Tuning a nanobody against mouse Ttpal

The target is mouse alpha-tocopherol transfer protein-like (Ttpal), and the binder is a 121-residue nanobody.

Target sequence: MSEESDSLRTSPSVASLSENELPLPPPDPPGYVCSLTEDLVTKAREELQEKPEWRLRDVQALRDMVRKEYPYLSTSLDDAFLLRFLRARKFDYDRALQLLVNYHGCRRSWPEVFSNLRPSALKDVLNSGFLTVLPHTDPRGCHVLCIRPDRWIPSNYPITENIRAVYLTLEKLIQSEETQVNGIVILADYKGVSLSKASHFGPFIAKKVIGILQDGFPIRIKAVHIVNEPRIFKGIFAIIKPFLKEKIANRFFLHGSDLNSLHTNLPRNILPKEYGGTAGELDTASWNAVLLASEEDFVKEFCQPMPACDNLLGQPLLPEGLISDAQCDDSMRAMKSQLYSCY

Starting nanobody: QVQLQESGGGLVQPGGSLRLSCAASGFTFSSYEMSWVRQAPGEGREWVSSISGSGGSTYYADSVKGRFTIARDNVKNTLYLLMDSLKSDDTAVYYCARGYDEESYYGMDVWGQGTQVTVSS

The two are predicted to dock like this:
């Protein structure tokens, strides 16, 4: 502790500001204050390789890599923000940097989903009950994100609004350090999903969503529980499974109508009556209220004019804004190259 | 041959105690999260408790919290469940189960045969 105080006394922030060969780096971010309980600190150490004694050194290392390799990337450099990416990649610096770059690239490349991303812009989806977060975490502290495609009527709003609601919810959830360490669980209820409705989830859309969740968003998905899936679901899953990394693919659990199978994984006391639980009726209004209460934070963070990083990218990552299996992977690499080549 | 073998079940009076053991073989025990799951007569399976591969994190169902203690001995490749203050509602077959990896608490790919615990006066 005292040795680190001496290091902080010699902080280069003033000396760095005197350098003038490139645009000045942003000012040092506010100091991080950890809100994790002792149990969560232990879990973060065990599962994520997060060592409290080195946490700020690790964050500084990632910050330095961003400044060196992507000096014109418009991103927050706050300790708390960068820490999300370290946690999502188990403190592997190279993978955390790649995730951070992909996070911004995905947002730039898909404006239909990421432009004007705020709760008040999504009232149709929120009112439909397509998506909610269950009021109780599971025993390991994971929030359960409940998705109900049957609630979506395609003539009321396009599929991109559902995708927007998912990412809005994920942005809210990752603000919690508890969620950054524990991760989330998804419960997807496919009851009543027809082949006609499923056709809106073409391979192109599925690959984009999966690619962002796996490689462009700093969240840990611990399990995906599928219930009430129709007979055609196995065919649909077989089409999307090649886009999934092996570890993620192994976390998909198809329960059919067998609620006993679900209950071995999610205790009945945190589930609503609709899924054989004892936590009352499914409640979508409470989560909608949480999102709407955060409106100003979302407007401030995600609805401001694009920062002056246009010089770095200049153009969309993909010419047509389309992503295929090969082009999705190439799109992530091309974004990195594009940012780099601006120098 | 990946195997899990439970032992230590039996008949006990309400308020009594039991210690269940689960011997693991055929895999690197410390690389896997382990769980206890029980099934009462005529009921579905109910998750009871889980422990991380290192033993550093433990989790309990609300119905057993404060009364049951999960532990593991990674040298002996053995999982334990210490059950105190037993109630008639705890009567079930108790299964030892292995998770898919060291940090996944869902999906159990290897199950033991189960051991009967009966709590009755």
């Amino acid at each position: 502790m005292s040795e680190e105080s001496d290091s902080l006394r010699t902080s280069p922030s003033v000396a760095s500001l005197s350098e003038n060969e490139l645009p000045l780096p942003p000012p040092d971010p506010p100091g991080y204050v950890c809100s994790l309980t002792e149990d969560l600190v232990t879990k973060a150490r065990e599962e994520l390789q997060e060592k409290p004694e080195w946490r700020l050194r690790d964050v500084q290392a990632l910050r330095d890599m961003v400044r060196k390799e992507y000096p014109y990337l418009s991103t927050s450099l706050d300790d708390a923000f960068l820490l999300r990416f370290l946690r999502a990649r188990k403190f592997d610096y190279d993978r955390a940097l790649q995730l951070l770059v992909n996070y911004h690239g995905c947002r730039r490349s898909w404006p239909e989903v990421f432009s004007n991303l705020r709760p008040s812009a999504l009232k149709d989806v929120l009112n439909s009950g397509f998506l909610t977060v269950l009021p109780h975490t599971d025993p390991r502290g994971c929030h359960v994100l409940c998705i109900r495609p049957d609630r979506w009527i395609p003539s009321n709003y396009p599929i991109t609004e559902n995708i927007r609601a998912v990412y809005l919810t994920l942005e809210k959830l990752i603000q919690s350090e508890e969620t950054q360490v524990n991760g989330i669980v998804i419960l997807a209820d496919y009851k009543g999903v027809s082949l006609s409705k499923a056709s809106h989830f073409g391979p192109f859309i599925a690959k984009k969503v999966i690619g962002i969740l796996q490689d462009g968003f700093p969240i840990r998905i611990k399990a995906v529980h599928i219930v009430n899936e129709p007979r055609i679901f196995k065919g649909i899953f077989a089409i999307i499974k090649p886009f999934l990394k092996e570890k993620i693919a192994n976390r998909f659990f198809l329960h059919g109508s067998d609620l006993n199978s679900l209950h071995t994984n999610l205790p009945r006391n945190i589930l609503p009556k609709e899924y054989g639980g004892t936590a009352g009726e499914l409640d979508t209004a409470s989560w909608n209220a949480v999102l709407l209460a955060s409106e100003e934070d979302f407007v401030k963070e995600f609805c401001q004019p694009m920062p002056a990083c246009d010089n770095l990218l200049g153009q969309p990552l993909l010419p047509e804004g389309l992503i295929s299996d090969a082009q999705c992977d190439d799109s992530m690499r091309a974004m990195k190259s594009q940012l780099y080549s601006c120098y | 041959q990946v195997q899990l073998q439970e032992s230590g079940g039996g008949l006990v009076q309400p308020g009594g105690s039991l210690r269940l053991s689960c011997a693991a073989s055929g895999f690197t025990f410390s690389s896997y999260e382990m769980s206890w799951v029980r099934q009462a007569p005529g009921e579905g399976r109910e998750w009871v408790s889980s422990i991380s591969g290192s033993g550093g994190s433990t989790y309990y169902a609300d119905s057993v919290k404060g009364r049951f203690t999960i532990a593991r001995d990674n040298v002996k490749n053995t999982l334990y469940l210490l059950m105190d203050s037993l109630k008639s509602d705890d009567t079930a077959v108790y299964y030892c189960a292995r998770g898919y990896d060291e940090e996944s608490y869902y999906g159990m790919d290897v199950w033991g045969q189960g051991t009967q615990v009966t709590v009755s006066s």

Numbering is sequential along each chain, with no antibody scheme. The target site includes a basic cluster (K90, R220, K222, K247, R251), a helix carrying K43, E46 and E47, and a loop from D138 to C142. It also takes in a nonpolar patch around V185 and A223 and the stretch from T264 to N269. All structures here are computed, and whether a mutation helps or hurts binding is a prediction that no experiment has checked.

Each mutant is compared with its parent, the best design so far. Mutated residues always belong to the nanobody, and the partners they touch belong to Ttpal.

The first mutant combines S50D, S52R and Y59Q in CDR2 with E103D in CDR3. In the parent, S50 hydrogen-bonds to R140 and S52 to E46, while Y59 bonds to K43 and rests against R140. E103 forms salt bridges across the basic cluster. The mutant ranks far lower and is dropped. It has no reliable pose to inspect. A shorter acid at 103 might struggle to reach the cluster, but any of the mutations could be responsible.

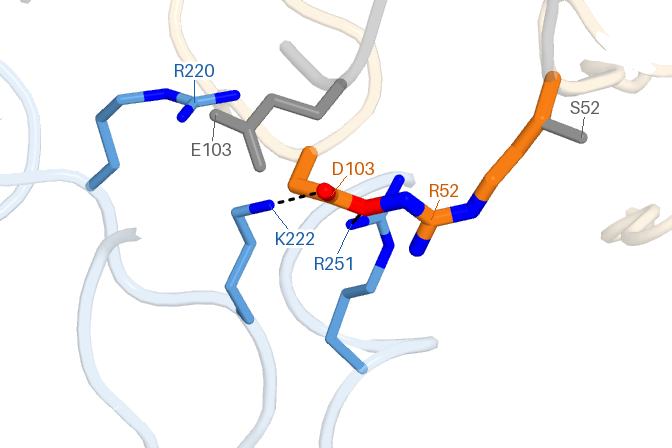
E103D and S52R with Ttpal R220, K222 and R251, the old binder laid onto the new pose, with old side chains gray, new ones orange and target residues blue. Dashes in these pictures mark polar contacts in a single prediction; the text counts only contacts that most of the models share.

Next come E33A in CDR1, S50A in CDR2, and R98K and S104T in CDR3. E33 makes a salt bridge with R140, the partner of S50, while R98 and S104 have no stable contacts. The modelled interface improves, and this becomes the parent. A33, A50 and K98 make no lasting contact, and T104 only grazes K222 and R251. Elsewhere, nanobody W47 settles against R140, S57 bonds to E47, and D101 meets K247. The lost polar contacts to R140 seem dispensable, perhaps because aromatic packing replaces them, though no single mutation can take the credit.

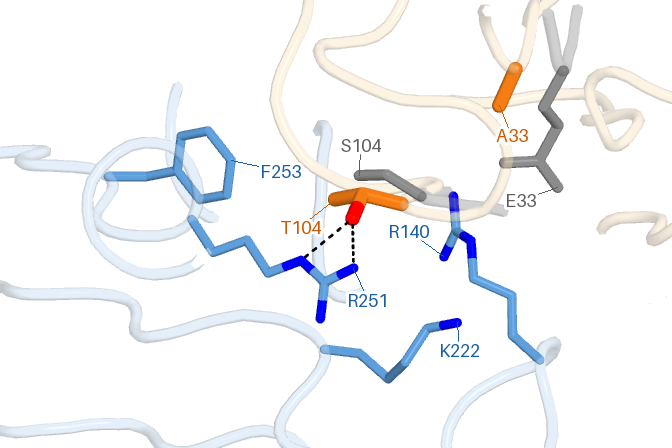
S104T and E33A, shown with Ttpal R140, K222, R251 and F253.

Y100K replaces a CDR3 tyrosine that lies against F253. It is expected to hurt, so the tyrosine stays. The lysine still reaches F253 and also touches N250, but the recently gained W47 and S57 contacts disappear as others form. A positive charge may be unwelcome so near the basic cluster, and a flexible chain may be a poor substitute for a ring.

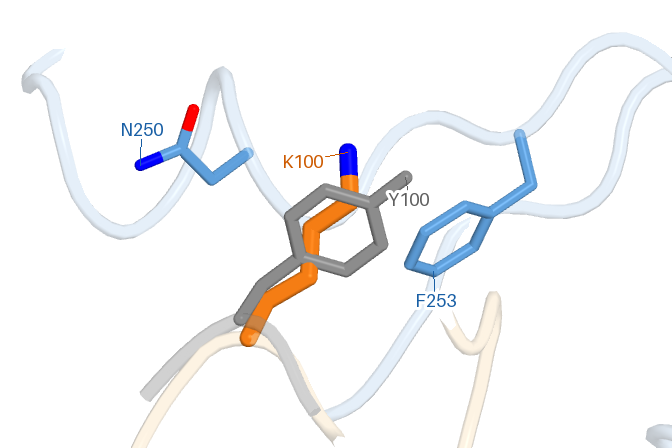
Y100K beside Ttpal N250 and F253.

D101Q changes the neighbouring CDR3 residue, which forms a salt bridge with R251 and leans on K247. This is predicted to be severely damaging, and the parent stands. Glutamine keeps a hydrogen bond to R251 but cannot pair with its charge, and nanobody Y100 comes off F253. Since this is a lone mutation, it is good evidence that the negative charge matters here, although the extra length may contribute.

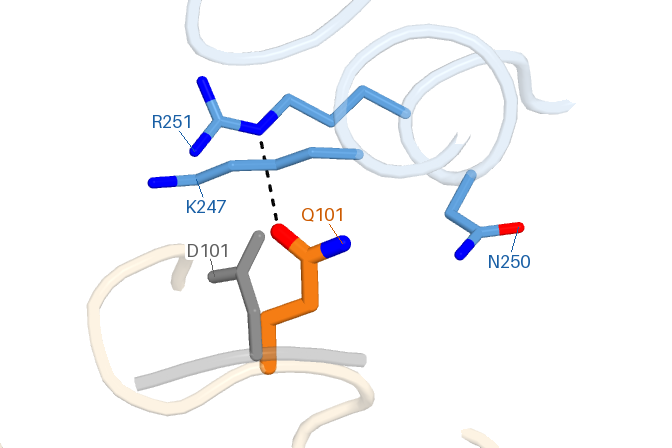
D101Q with Ttpal K247, N250 and R251.

G53R in CDR2 is paired with the reversion T104S. The glycine has no consistent partner, and the threonine just brushes K222 and R251. The pair ranks higher, and both mutations are carried forward. R53 hydrogen-bonds to the backbone of E46, and S104 to the backbone of K222. Nanobody Y106 shifts from H225 and F253 to C142 and L266, while framework R45 meets T264. Either new backbone bond could plausibly steady its loop, but their contributions cannot be separated.

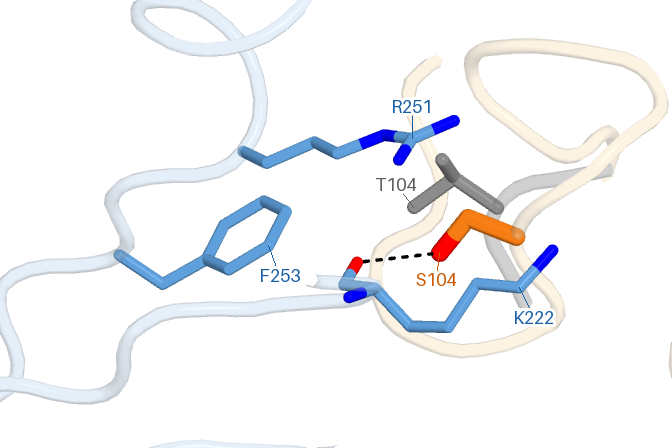
T104S alongside Ttpal K222, R251 and F253.

Another mutant carries S35H in CDR1 with R53W and S104T. S35 has no regular contact, whereas R53 and S104 hold those bonds to the E46 and K222 backbones. The modelled interface deteriorates sharply, and nothing is kept. W53 lies against E46 without the bond, T104 returns to a glancing contact, H35 skims R140, and framework W111 leaves T264. The lost bonds may matter, as may the strain of fitting a histidine where a serine was.

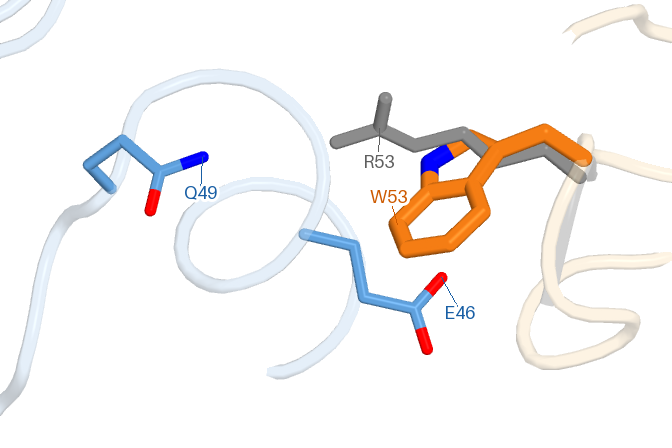
R53W near Ttpal E46 and Q49.

S57T and E102D are conservative swaps in CDR2 and CDR3. S57 lightly touches T42 and K43, and E102 forms a salt bridge with K90. Together they rank below the parent and are set aside. T57 remains marginal, D102 switches its salt bridge to K247, and nanobody Y106 trades C142 and L266 for N265. The shorter acid may pull CDR3 into a less favorable position, though the threonine cannot be excluded.

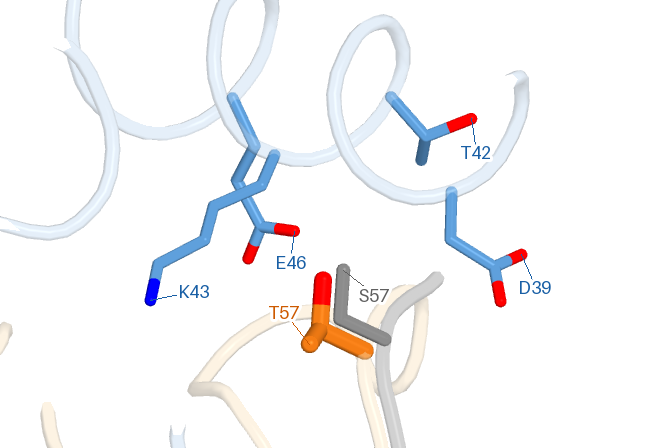
S57T with Ttpal D39, T42, K43 and E46.

R53W is then combined with G56S in CDR2 and A61V in the framework. R53 bonds to the E46 backbone, G56 sits at the fringe of T42 and E46, and A61 has no stable partner. The combination is expected to hurt binding and is not retained. S56 gains a hydrogen bond to E46 and V61 grazes P267, but W53 makes no lasting contact and nanobody Y106 loses L266. The new bond apparently does not make up for the losses.

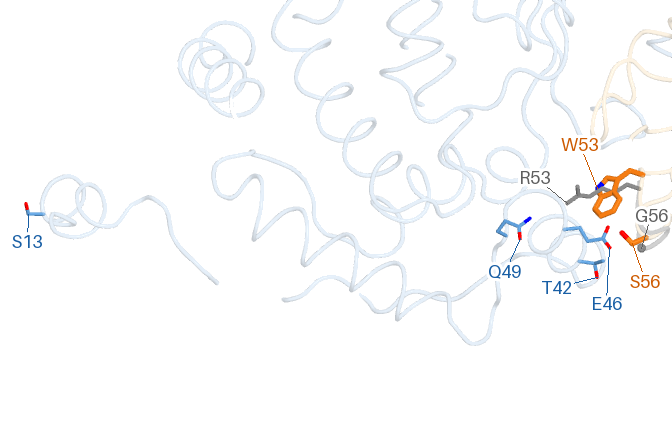
G56S and R53W, shown with Ttpal S13, T42, E46 and Q49.

S52R comes with Y106D in CDR3. S52 hydrogen-bonds to E46, while Y106 bonds to D138 and nestles among R140, C142, V185, K222, A223 and L266. This mutant ranks far lower and is discarded, with no dependable pose. Putting a small acid into a partly nonpolar pocket beside D138 is a likely cause. However, S52R also appears in the earlier mutant that lacks a pose, so it may share the blame.

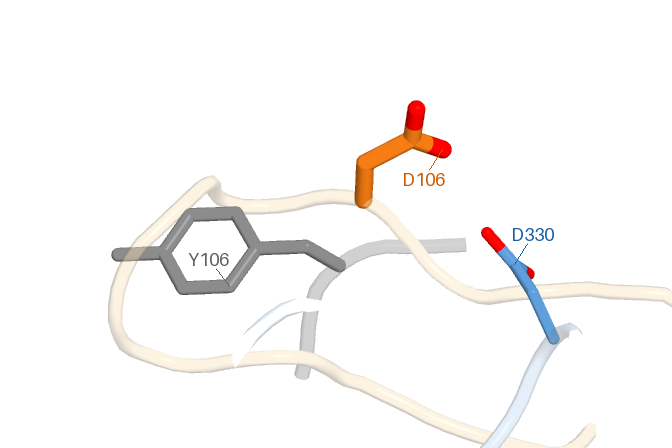
Y106D with Ttpal D330, the old binder laid onto the new pose.

A50V in CDR2 is joined by M108F and V110Y in CDR3. A50 only just reaches R140, M108 brushes T264 and N265, and V110 has no persistent contact. The set is predicted to be advantageous and becomes the parent. V50 now presses against R140 and F108 against T264, while Y110 finds no partner. Framework W47 gains a backbone-to-backbone hydrogen bond with T264, and nanobody Y105 meets K43, although Y100 leaves F253. Larger nonpolar side chains probably fill loose spots, but the gain belongs to the set as a whole.

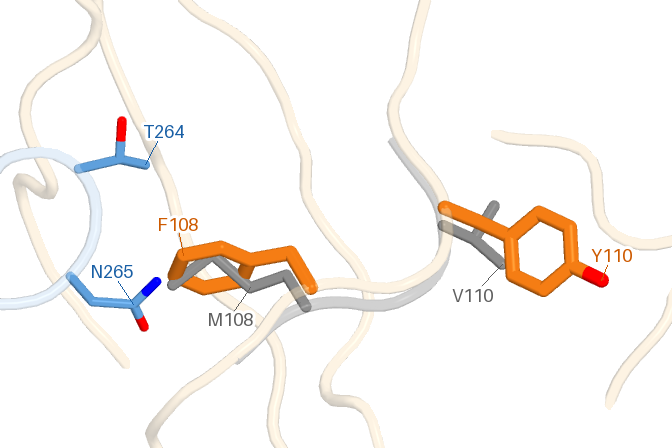
M108F and V110Y with Ttpal T264 and N265.

On this parent, R53W and S104T are tried without other mutations, replacing the residues bonded to the E46 and K222 backbones. The result ranks slightly lower, so the parent is unchanged. T104 keeps its bond this time, while W53 merely skims E46, which suggests a modest cost for losing the arginine's bond. The mild result also casts suspicion on S35H in the earlier sharp drop, though that mutant has a different parent.

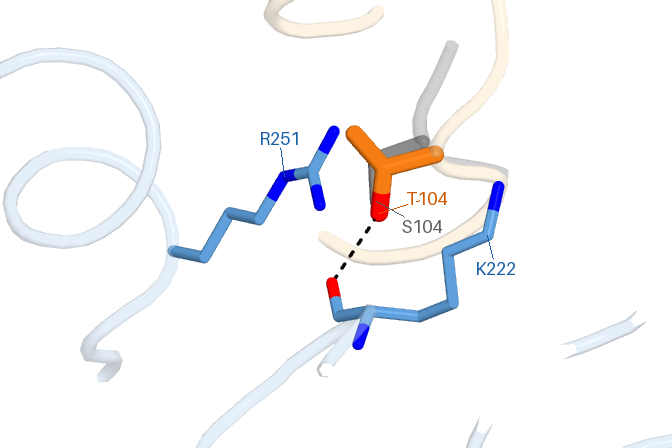
S104T beside Ttpal K222 and R251.

S52T is tested together with R53W and S104T. In the parent, S52 now has only a faint contact with E46, and R53 and S104 make their backbone bonds. The modelled interface deteriorates badly, and the mutant is dropped. All the new side chains touch the target only lightly, and framework W47 loses both its T264 bond and its contact with P267. Comparison with the pair alone implicates S52T, perhaps because its branched side chain nudges CDR2 and the adjoining framework.

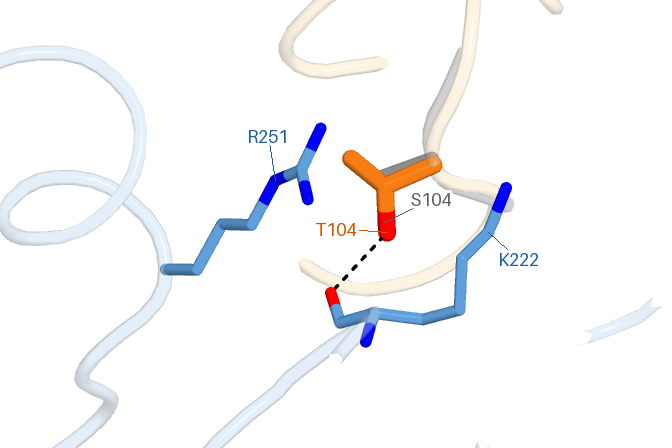
S104T in the mutant carrying S52T, with Ttpal K222 and R251.

A33V is likewise combined with R53W and S104T. A33 has no stable contact, unlike the backbone-bonded R53 and S104. The mutant is expected to hurt slightly and is not kept. V33 also finds no partner, W53 grazes E46, and T104 retains the K222 bond. Since this resembles the pair alone, valine at 33 appears to be tolerated.

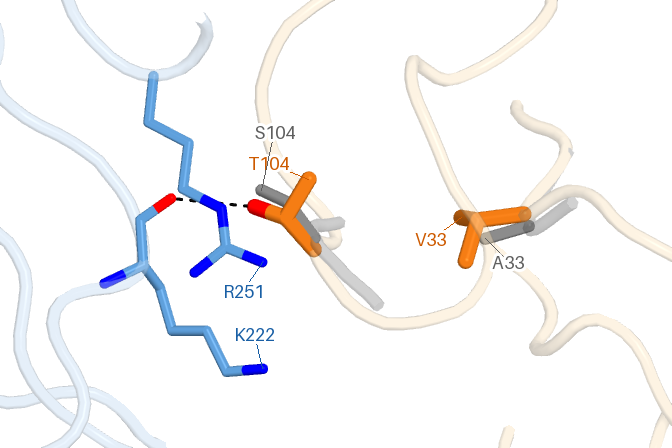
S104T and A33V, shown with Ttpal K222 and R251.

V50I accompanies R53W and S104T in another mutant. V50 rests against R140, while the other two residues bond to the E46 and K222 backbones. This is predicted to be strongly damaging, and the parent stays. T104 keeps its bond, but W53 hardly reaches E46, I50 has a looser contact with R140 despite its size, and framework R45 and W47 lose their hydrogen bonds to T264. Given the small cost of the pair alone, isoleucine probably overfills the space and displaces the neighbouring framework.

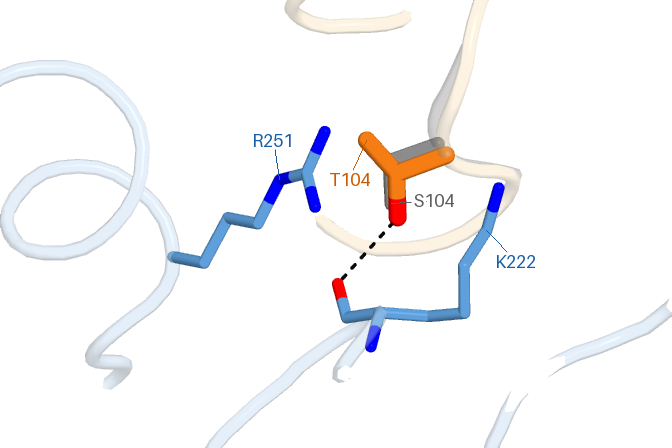
S104T in the mutant carrying V50I, with Ttpal K222 and R251.

The best design is therefore the one that introduces A50V, M108F and V110Y. Relative to the start it carries E33A, S50V, G53R, R98K, M108F and V110Y. It ranks far higher than the starting nanobody, and its interface is confidently predicted.

Final sequence: QVQLQESGGGLVQPGGSLRLSCAASGFTFSSYAMSWVRQAPGEGREWVSVISRSGGSTYYADSVKGRFTIARDNVKNTLYLLMDSLKSDDTAVYYCAKGYDEESYYGFDYWGQGTQVTVSS

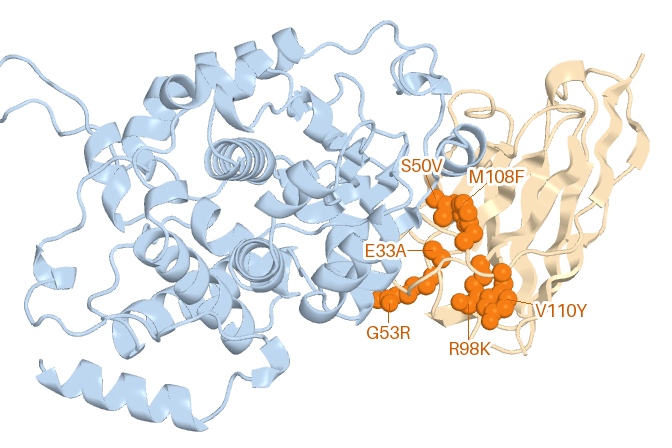
The final complex, with Ttpal pale blue, the nanobody pale orange and side chains that differ from the start as orange spheres.

Overall, the predictions favor a CDR3 that presents acids to Ttpal's basic cluster, with D101 on R251 and E103 reaching across the cluster. They also favor keeping nanobody Y106, whose ring suits the nonpolar patch and whose polar tip suits D138. Around target R140, the preferred design relies on packing from W47, V50, Y59 and Y105 and needs no salt bridge. R53 and S104 supply hydrogen bonds to the target backbone, while F108 and framework R45, W47 and W111 gather around T264.

The clearest predicted penalties come from replacing the acid at 101 with glutamine, putting lysine at 100, and enlarging V50 to isoleucine or S52 to threonine. Shorter acids at 102 or 103, histidine at 35, tryptophan at 53 and aspartate at 106 also look unfavorable, though that evidence comes only from combined mutations.